The starting design was a 67-residue minibinder whose two helices lay against a largely helical surface of a TetR/AcrR family transcriptional regulator from Actinomycetes.

Target sequence: MSGNSDECRRLRGEGRSRPTRAQSQARTRTVLITTAKRLFLEDGYQATTLDKVAKAAGFTKGAVYSNFRTKDDLCLAVLDEIHAERAAEVAEIIAAPTAAARLKRMTEWAERVVGDPDWTQLELEFSVHARRDEHLRAELASRLADIAGMVGAALRATEDLDTPMPRAEAAVAVLALGVGLGLFRSIDPGIPVTGMISALRAIAGLSPNG

Starting binder: MSKKESKKEKKRKKLRKKIAKRLKKALKEYIEEALKKAEKTGDPEKARREIIYAPIVFSVFYLILTD

A model of the two together, with the target as the first chain:
């Protein structure tokens, strides 16, 4: 299968001219996701249609349908993109050179991100909608299970400490805490994020203050 | 700083270093397992999501549990 390696090298922009069909579709997909993200966050899930996304992105309906069969598939991709953006932001925080800088930036990040009104409303709106669709429920359940697995794996770092609950239950509790705090903060941004840190430490088997 | 406070701080630093090492190892193992599962199932989009999300989840825990 050496042809795939040579094709990838060629596609990395060795001055080659036109993008392949796959590269052109990937670019279109990226623009559609970016455009849809803006519309979903500004107008909400229900008010946003594939037609509106196509018009705003400058593509035909056919180009949209070749990338996304339904508005729901597009919304899933938008949510994945939002999560990837938050992931990149945390990576920048970890890269900060001192513990003081990391703590300061993490606090500022959490204050901005946990309970963002537009994002929180989109996730809630889509979750309510998705309850009626077995495919969407399966997609959301799979994403939840993946994150819970990651949290559970991270919690094993304290596996030799006494913990208040089994690790699988702890993972779900951590996720529920984050979602719940986000909901409350979307209503009242004055609710602090620091209690979540203490709760997470307690779930991991650490004292709240260290 | 009292002797008891100094001893307590030393114990905390030792614990934080142990947790940090475990998190780095766990992240590596998680990514290796995710890639192996993706080869087995042939689902590259799921593997892509796991590779993006896992470093972030473990980094958040690193910050909270070691700082």
């Amino acid at each position: 299968m050496s042809g795939n390696s040579d094709e990838c090298r060629r596609l990395r922009g060795e001055g080659r001219s036109r993008p392949t069909r796959a590269q052109s579709q990937a670019r279109t997909r990226t623009v559609l996701i970016t455009t849809a993200k803006r519309l979903f966050l500004e107008d909400g899930y229900q008010a946003t249609t594939l037609d509106k996304v196509a018009k705003a992105a400058g593509f035909t309906k056919g180009a949209v349908y070749s990338n996304f069969r339904t508005k729901d598939d597009l919304c899933l991709a938008v949510l994945d993109e939002i999560h990837a953006e938050r992931a990149a932001e945390v990576a920048e925080i970890i890269a900060a050179p001192t513990a003081a800088a990391r703590l300061k930036r993490m606090t500022e990040w959490a204050e901005r991100v946990v309970g963002d009104p537009d994002w929180t409303q989109l996730e809630l709106e889509f979750s309510v909608h998705a309850r009626r669709d077995e495919h969407l429920r399966a997609e959301l359940a799979s994403r939840l299970a993946d994150i819970a697995g990651m949290v559970g794996a991270a919690l094993r770092a304290t596996e030799d400490l006494d913990t208040p609950m089994p690790r699988a239950e702890a993972a779900v509790a951590v996720l529920a805490l984050g979602v719940g705090l986000g909901l409350f903060r979307s209503i009242d941004p004055g609710i602090p994020v620091t209690g979540m840190i203490s709760a997470l430490r307690a779930i991991a088997g650490l004292s709240p203050n260290g | 700083m009292s002797k008891k406070e100094s001893k307590k701080e030393k114990k905390r630093k030792k614990l934080r270093k142990k947790i940090a090492k475990r998190l780095k190892k766990a992240l590596k193992e998680y990514i290796e397992e995710a890639l192996k599962k993706a080869e087995k199932t042939g689902d590259p989009e799921k593997a892509r999501r796991e590779i993006i999300y896992a470093p972030i989840v473990f980094s958040v825990f690193y910050l909270i549990l070691t700082d």

All structures and binding changes here came from computer predictions, and none was measured. Below, residues numbered 67 or lower are the binder's, and those from 80 upward are the target's.

The binder's first helix ran along the target from Met150 to Asp160, where Lys18 and Arg22 formed salt bridges. The second helix supplied most of the interface. Its beginning faced the polar His83, Arg143 and Asp146, its middle covered Met150, Val151 and Ala154, and its end reached Ile94, Met106 and Leu200. This design served as the first lead.

The first variant was I19N+E50K+F58K. Ile19 had rested on Thr158 and Leu206, Glu50 on Met150 near the like-charged Asp146, and Phe58 on Ala153 and Ala154. The variant was predicted to bind worse. Lys50 gained a salt bridge to Asp146, but Asn19 only grazed Ala157 and Lys58 found no steady partner. The lost nonpolar packing probably outweighed the new charge pair.

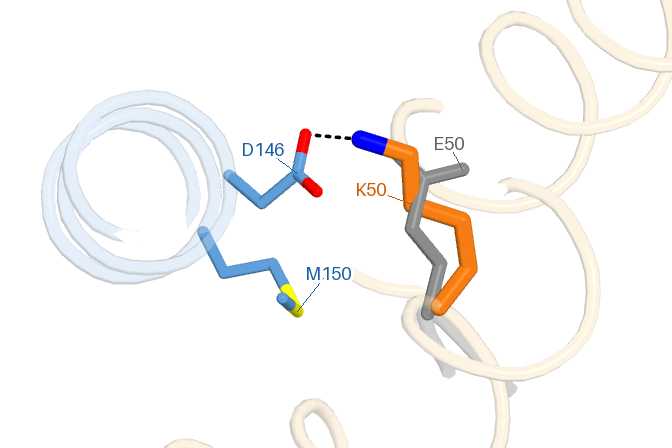
E50K is shown with the target's Asp146 and Met150, with the old side chain gray, the new one orange and target residues blue. Each close-up shows one of several predicted models, with close polar atoms joined by dashes; the discussion ignores those that don't recur across predictions.

In L15V+R49V+Y53V+L63E, Leu15 had brushed Leu206, Arg49 had lain against Arg143, and Tyr53 had touched Met150 and hydrogen-bonded to His83. Leu63 had nestled among Ile94, Arg102 and Met106. Predicted binding was far worse. Val15 and Val49 made no steady contact, Val53 kept only Met150, and Glu63 hardly reached Arg102. Losing the tyrosine's reach and putting a charge on a greasy patch were both plausible costs.

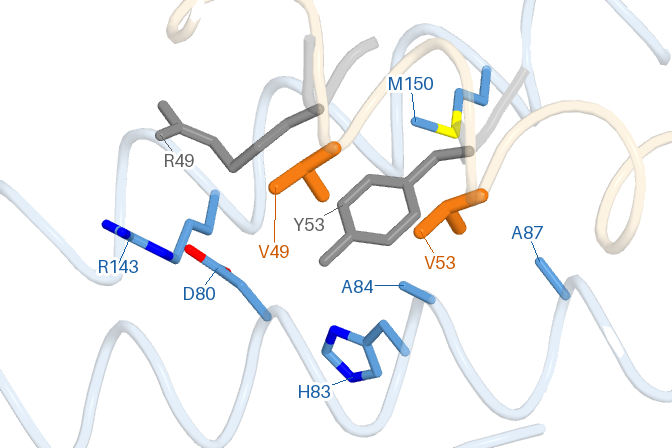
Y53V and R49V are shown with the target's His83, Arg143 and Met150.

V57S changed a single valine that had sat on Met150 and Val151. It was predicted to bind far worse. Serine let go of Val151 and scarcely met Met150. A small hydroxyl-bearing side chain covers hydrocarbon poorly, so this central position appeared to need nonpolar bulk.

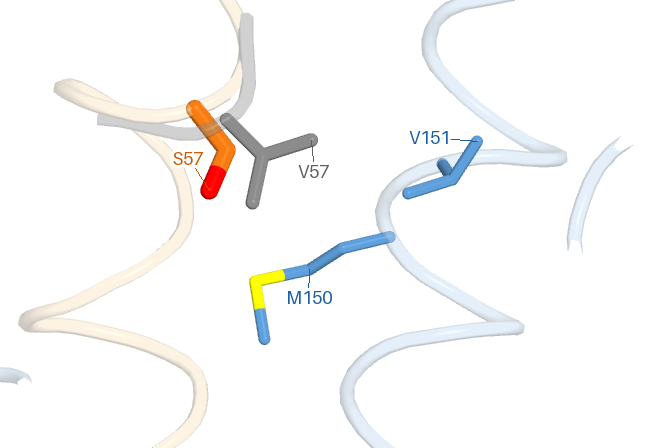
V57S is shown with the target's Met150 and Val151.

Next came L15H+R22Q+K46R+F58L. Leu15 lay at the edge of Leu206, Arg22 held Asp160 and the backbone of Ala157, Lys46 paired with Asp146, and Phe58 covered Ala153 and Ala154. The prediction was for far worse binding, and the binder could not be placed reliably. Glutamine cannot replace arginine in a salt bridge, but without a trustworthy structure no single change could be blamed.

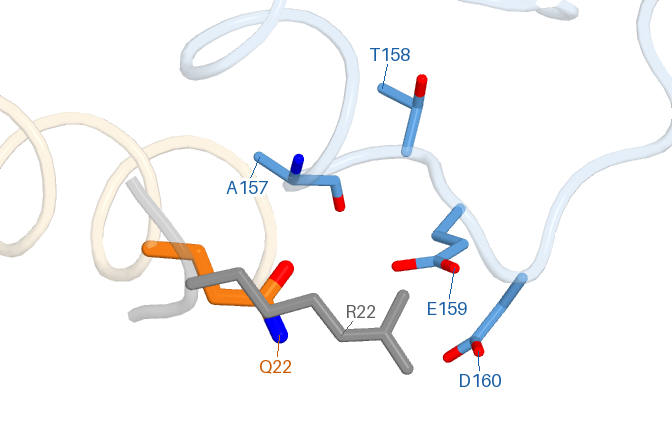
R22Q is shown with the target's Ala157 and Asp160.

L23I+V57I+F61T altered three hydrophobic residues. Leu23 had touched Ala154 and Ala157, Val57 had touched Met150 and Val151, and Phe61 had spanned Val151, Ala154, Leu155 and Leu200. This variant was predicted to bind worse. Ile57 added Ile147, but Ile23 kept only Ala157 and Thr61 only Ala154. Threonine was probably too small to fill the ring's space.

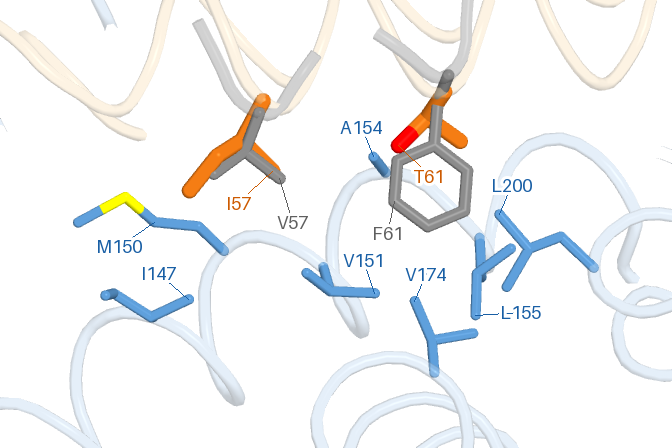
F61T and V57I are shown with the target's Ile147, Met150, Val151, Ala154, Leu155 and Leu200.

K46I+F61E+L63I replaced the lysine paired with Asp146, the same Phe61, and the leucine on Ile94, Arg102 and Met106. Predicted binding was worse. Ile63 extended its packing to Ile93 and Leu103, whereas Ile46 lost the salt bridge and Glu61 retained just Ala154. Like threonine, glutamate seemed a poor match for the hydrophobic hollow around position 61.

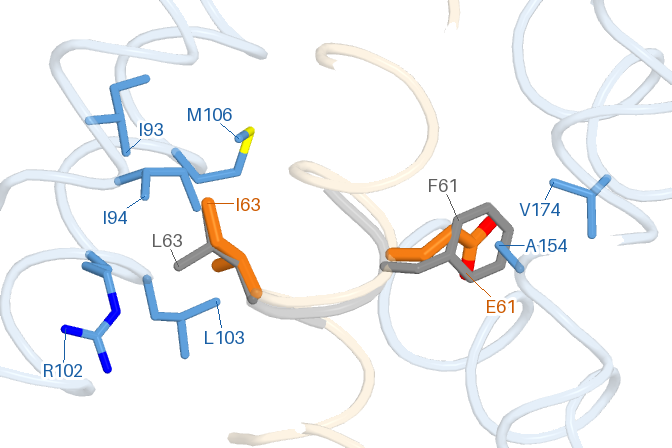
L63I and F61E are shown with the target's Ile93, Ile94, Arg102, Leu103, Met106 and Ala154.

I56E replaced an isoleucine that had touched only Ala87. It was predicted to bind better and became the current lead. Glu56 kept Ala87, lay against His83 and Arg86, and took over from Tyr53 in hydrogen-bonding to His83. Ile52 and Tyr53 also gained contact with Asp80. A long acidic side chain likely suited this polar rim, offering a hydrogen-bond acceptor to the histidine and a negative charge near the arginine.

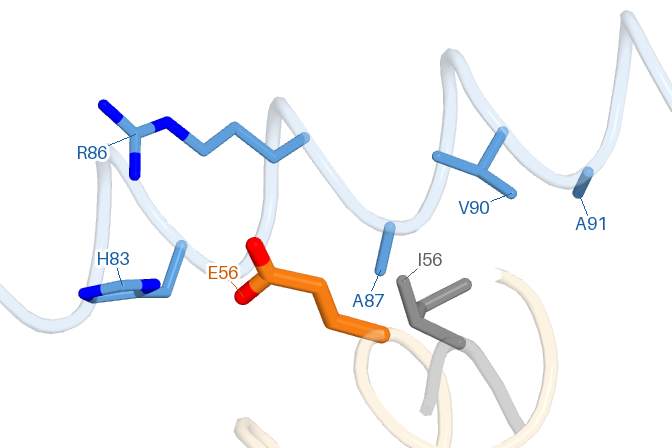
I56E is shown with the target's His83, Arg86 and Ala87.

On that lead, E50K+F61L+L63I changed Glu50 on Met150, Phe61 on Val151, Ala154 and Leu155, and Leu63 in the patch around Ile94 and Met106. Predicted binding was about the same, and the changes were not kept. Lys50 stayed on Met150, Leu61 gave up Leu155, and Ile63 held most of its patch. Keeping positions 61 and 63 hydrophobic probably preserved enough packing.

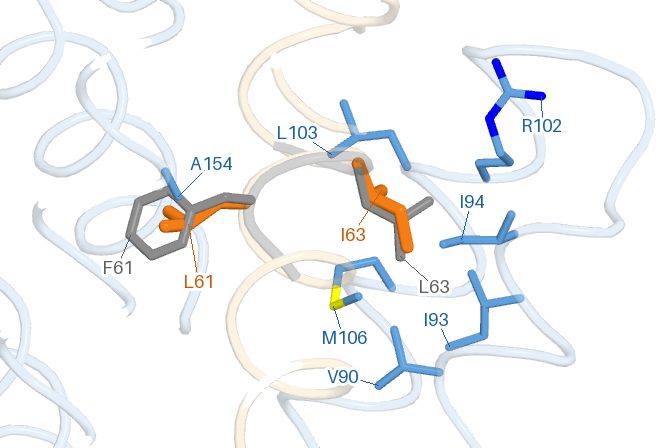
L63I and F61L are shown with the target's Ile93, Ile94, Arg102, Met106 and Ala154.

In A26L+E50K+V60I+D67Q, Ala26 had lacked a steady partner, Glu50 had touched Met150, Val60 had met Val90 and Trp109, and Asp67 had touched Leu103. The variant was predicted to bind better, and all four changes entered the current lead. Leu26 now reached Arg156 and Ala157, the other three kept their partners, and Ile19 regained a contact with Leu206. The leucine's added packing was a plausible source of the gain, though it was not tested alone.

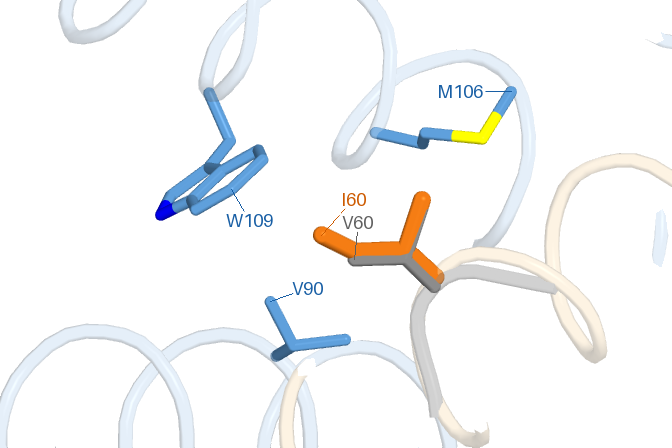
V60I is shown with the target's Val90, Met106 and Trp109.

L26R+F58R+I60D+Y62R put charges in place of Leu26 on Arg156 and Ala157, Phe58 on Ala153 and Ala154, Ile60 on Val90 and Trp109, and Tyr62 on Ile94. It was predicted to bind worse, and in a different orientation. Arg26 and Asp60 had no steady partners, Arg58 lay over Gly149, Met150 and Ala153, and Arg62 approached the like-charged Arg156. So much charge on the packing face probably disfavored the earlier fit.

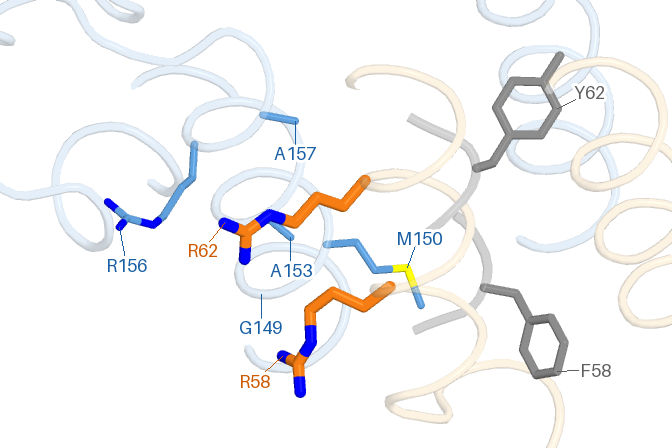
F58R and Y62R are shown with the target's Met150, Ala153 and Arg156, with the old binder laid onto the variant's pose.

K46E+E56D+F61L involved Lys46, by then only skimming Ser142 and Asp146, Glu56 on His83, Arg86 and Ala87, and Phe61 on Val151, Ala154 and Leu155. Predicted binding was worse. Glu46 made no steady contact, Leu61 again lost Leu155, and Asp56 kept only Ala87. Since F61L had been tolerated in another combination, suspicion fell on aspartate's shorter reach, or on the new acid near Asp146.

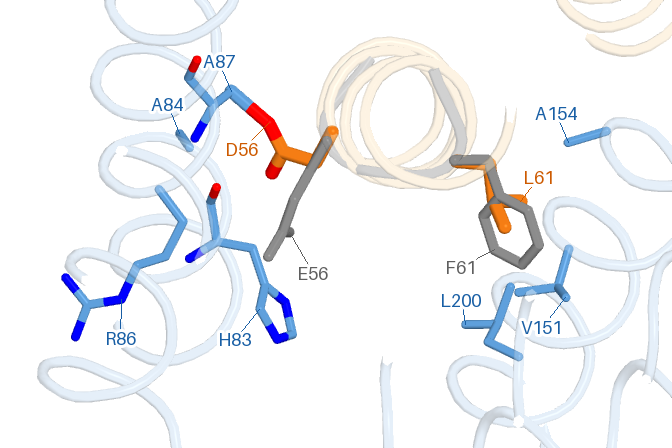
E56D and F61L are shown with the target's His83, Arg86, Ala87, Val151 and Ala154.

I52T changed an isoleucine resting on Asp80 and Ala84. Predicted binding was essentially unchanged, and the lead stayed as it was. Threonine kept both contacts, suggesting that this partly polar site accepted either branched side chain.

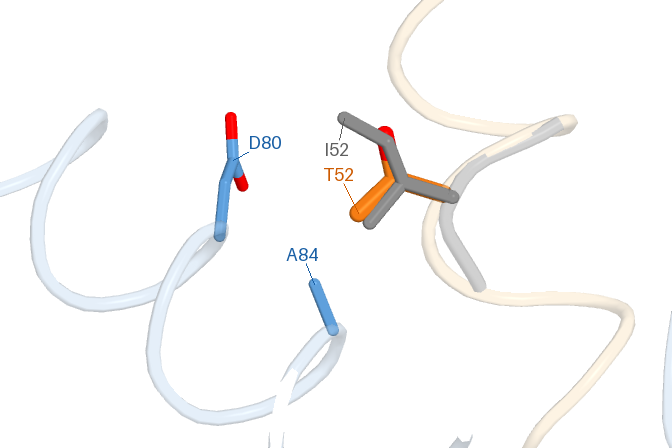
I52T is shown with the target's Asp80 and Ala84.

In R12K+Y53F+A54T+I60V, Arg12 had no steady partner, while Tyr53 hydrogen-bonded to Asp80 and Arg143 and lay on His83, Ile147 and Met150. Ala54 touched Met150, and Ile60 touched Val90 and Trp109. The variant was predicted to bind far worse, with no dependable placement. Valine had served at position 60 before, so the missing tyrosine hydroxyl or crowding by Thr54 seemed likelier causes.

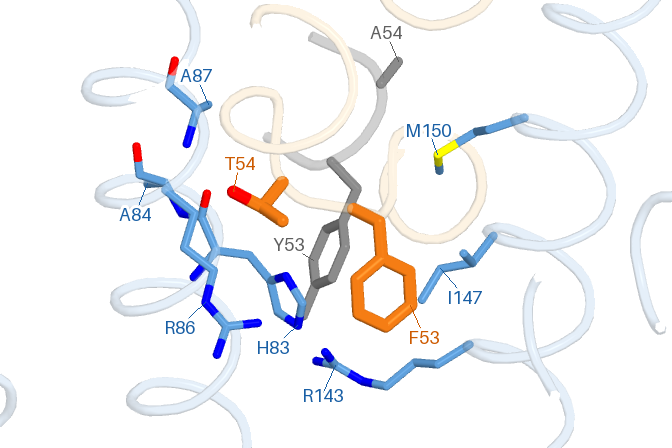
Y53F and A54T are shown on the earlier design's pose with the target's His83, Arg143, Ile147 and Met150.

R12Q+Y30E+P55M replaced the unengaged Arg12, Tyr30 on Met150 and Ala153, and Pro55 at the fringe of Ala87. It was predicted to bind better and became the current lead. Gln12 grazed Gly210, while Glu30 and Met55 kept the old contacts. Nearby, Arg49 traded salt bridges with Glu139 and Asp146 for one with Asp80, and Lys50 settled against Asp146. The changed residues' own contacts did not explain the gain. Removing a proline may have steadied the second helix.

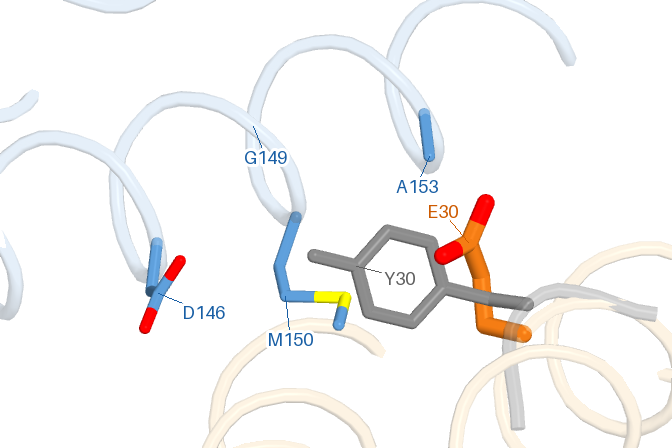
Y30E is shown with the target's Met150 and Ala153.

K46N+E56N+S59M+I64R changed Lys46 beside Ser142 and Asp146, Glu56 at His83 and Arg86, and Ser59 on Val90. Ile64 had been tucked among Met106, Ile197, Leu200 and Arg201. Predicted binding was far worse, and the binder's position was uncertain. An arginine in that largely hydrophobic site beside Arg201 was one likely cost, and losing the glutamate was another.

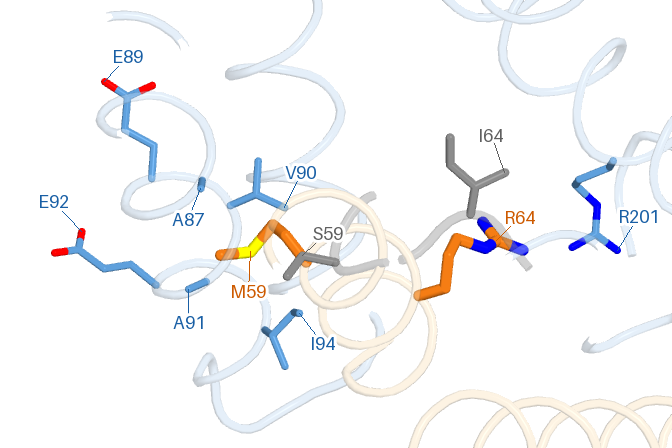
I64R and S59M are shown on the earlier design's pose with the target's Val90, Ile94 and Arg201.

A54G+V57P+F58Y+F61R altered the middle of the second helix, where Ala54, Val57, Phe58 and Phe61 together covered Met150, Val151, Ala153, Ala154, Leu155 and Leu200. It was predicted to bind far worse, and no credible complex emerged. Glycine and proline tend to destabilize helices, and arginine would have brought charge into a nonpolar hollow, so any of them could have contributed.

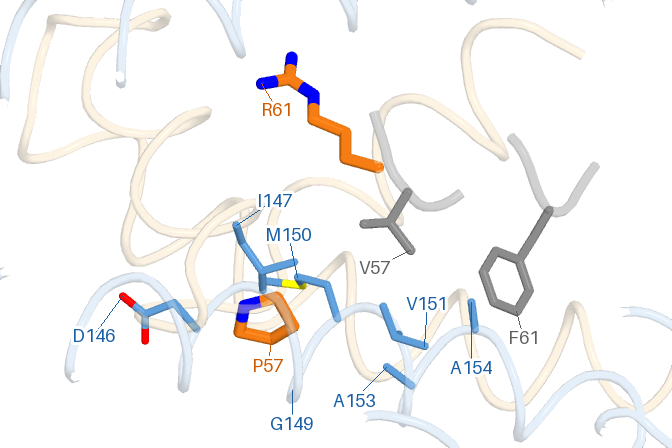
F61R and V57P are shown on the earlier design's pose with the target's Met150, Val151 and Ala154.

In R22K+L23D+E56D+L65F, Arg22 had held Ala157 and Asp160, Leu23 had covered Ala154 and Ala157, and Glu56 had bonded to His83. Leu65 had fitted against Leu200, Arg201, Ala204 and Leu206. Binding was predicted to be far worse, with the arrangement unresolved. Asp23 against the alanines, the shorter acid at 56 and a bulkier Phe65 were all possible causes.

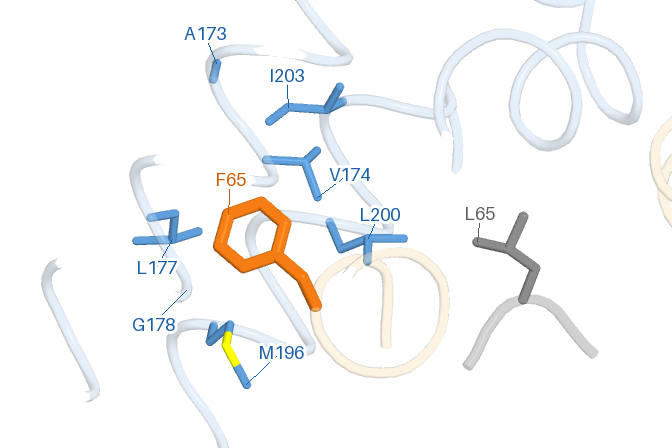
L65F is shown on the earlier design's pose with the target's Leu177, Met196, Leu200 and Ile203.

The best design overall carried R12Q+A26L+Y30E+E50K+P55M+I56E+V60I+D67Q. It was predicted to bind far better than the start, with a confidently modelled interface.

Final binder: MSKKESKKEKKQKKLRKKIAKRLKKLLKEEIEEALKKAEKTGDPEKARRKIIYAMEVFSIFYLILTQ

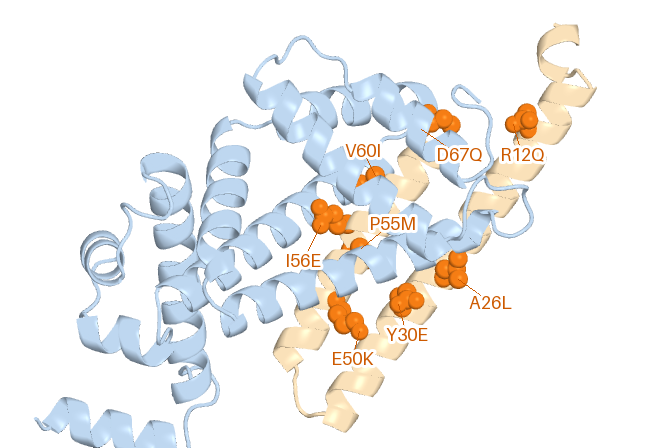
The whole final complex is shown with the target pale blue, the binder pale orange and side chains that differ from the start as orange spheres.

The predictions favored a hydrophobic core on the binder's second helix. Position 57 needed nonpolar bulk against Met150 and Val151, and position 61 favored phenylalanine, or possibly leucine, over Val151 and Ala154. Phe58, Ile60, Leu63, Ile64 and Leu65 extended that face, and Leu23 and Leu26 added packing from the first helix. Support for most of these came from combined changes.

At the rim, the predictions favored polar groups with enough reach, most clearly glutamate at 56 beside His83 and Arg86. The best design also kept Tyr53 near His83 and Arg143, Arg49 paired with Asp80, and Lys18 and Arg22 paired with Asp160, while position 52 tolerated threonine. The predictions argued against charged or small polar residues in the core, a shortened acid at 56 and, more tentatively, helix breakers in the middle of the second helix.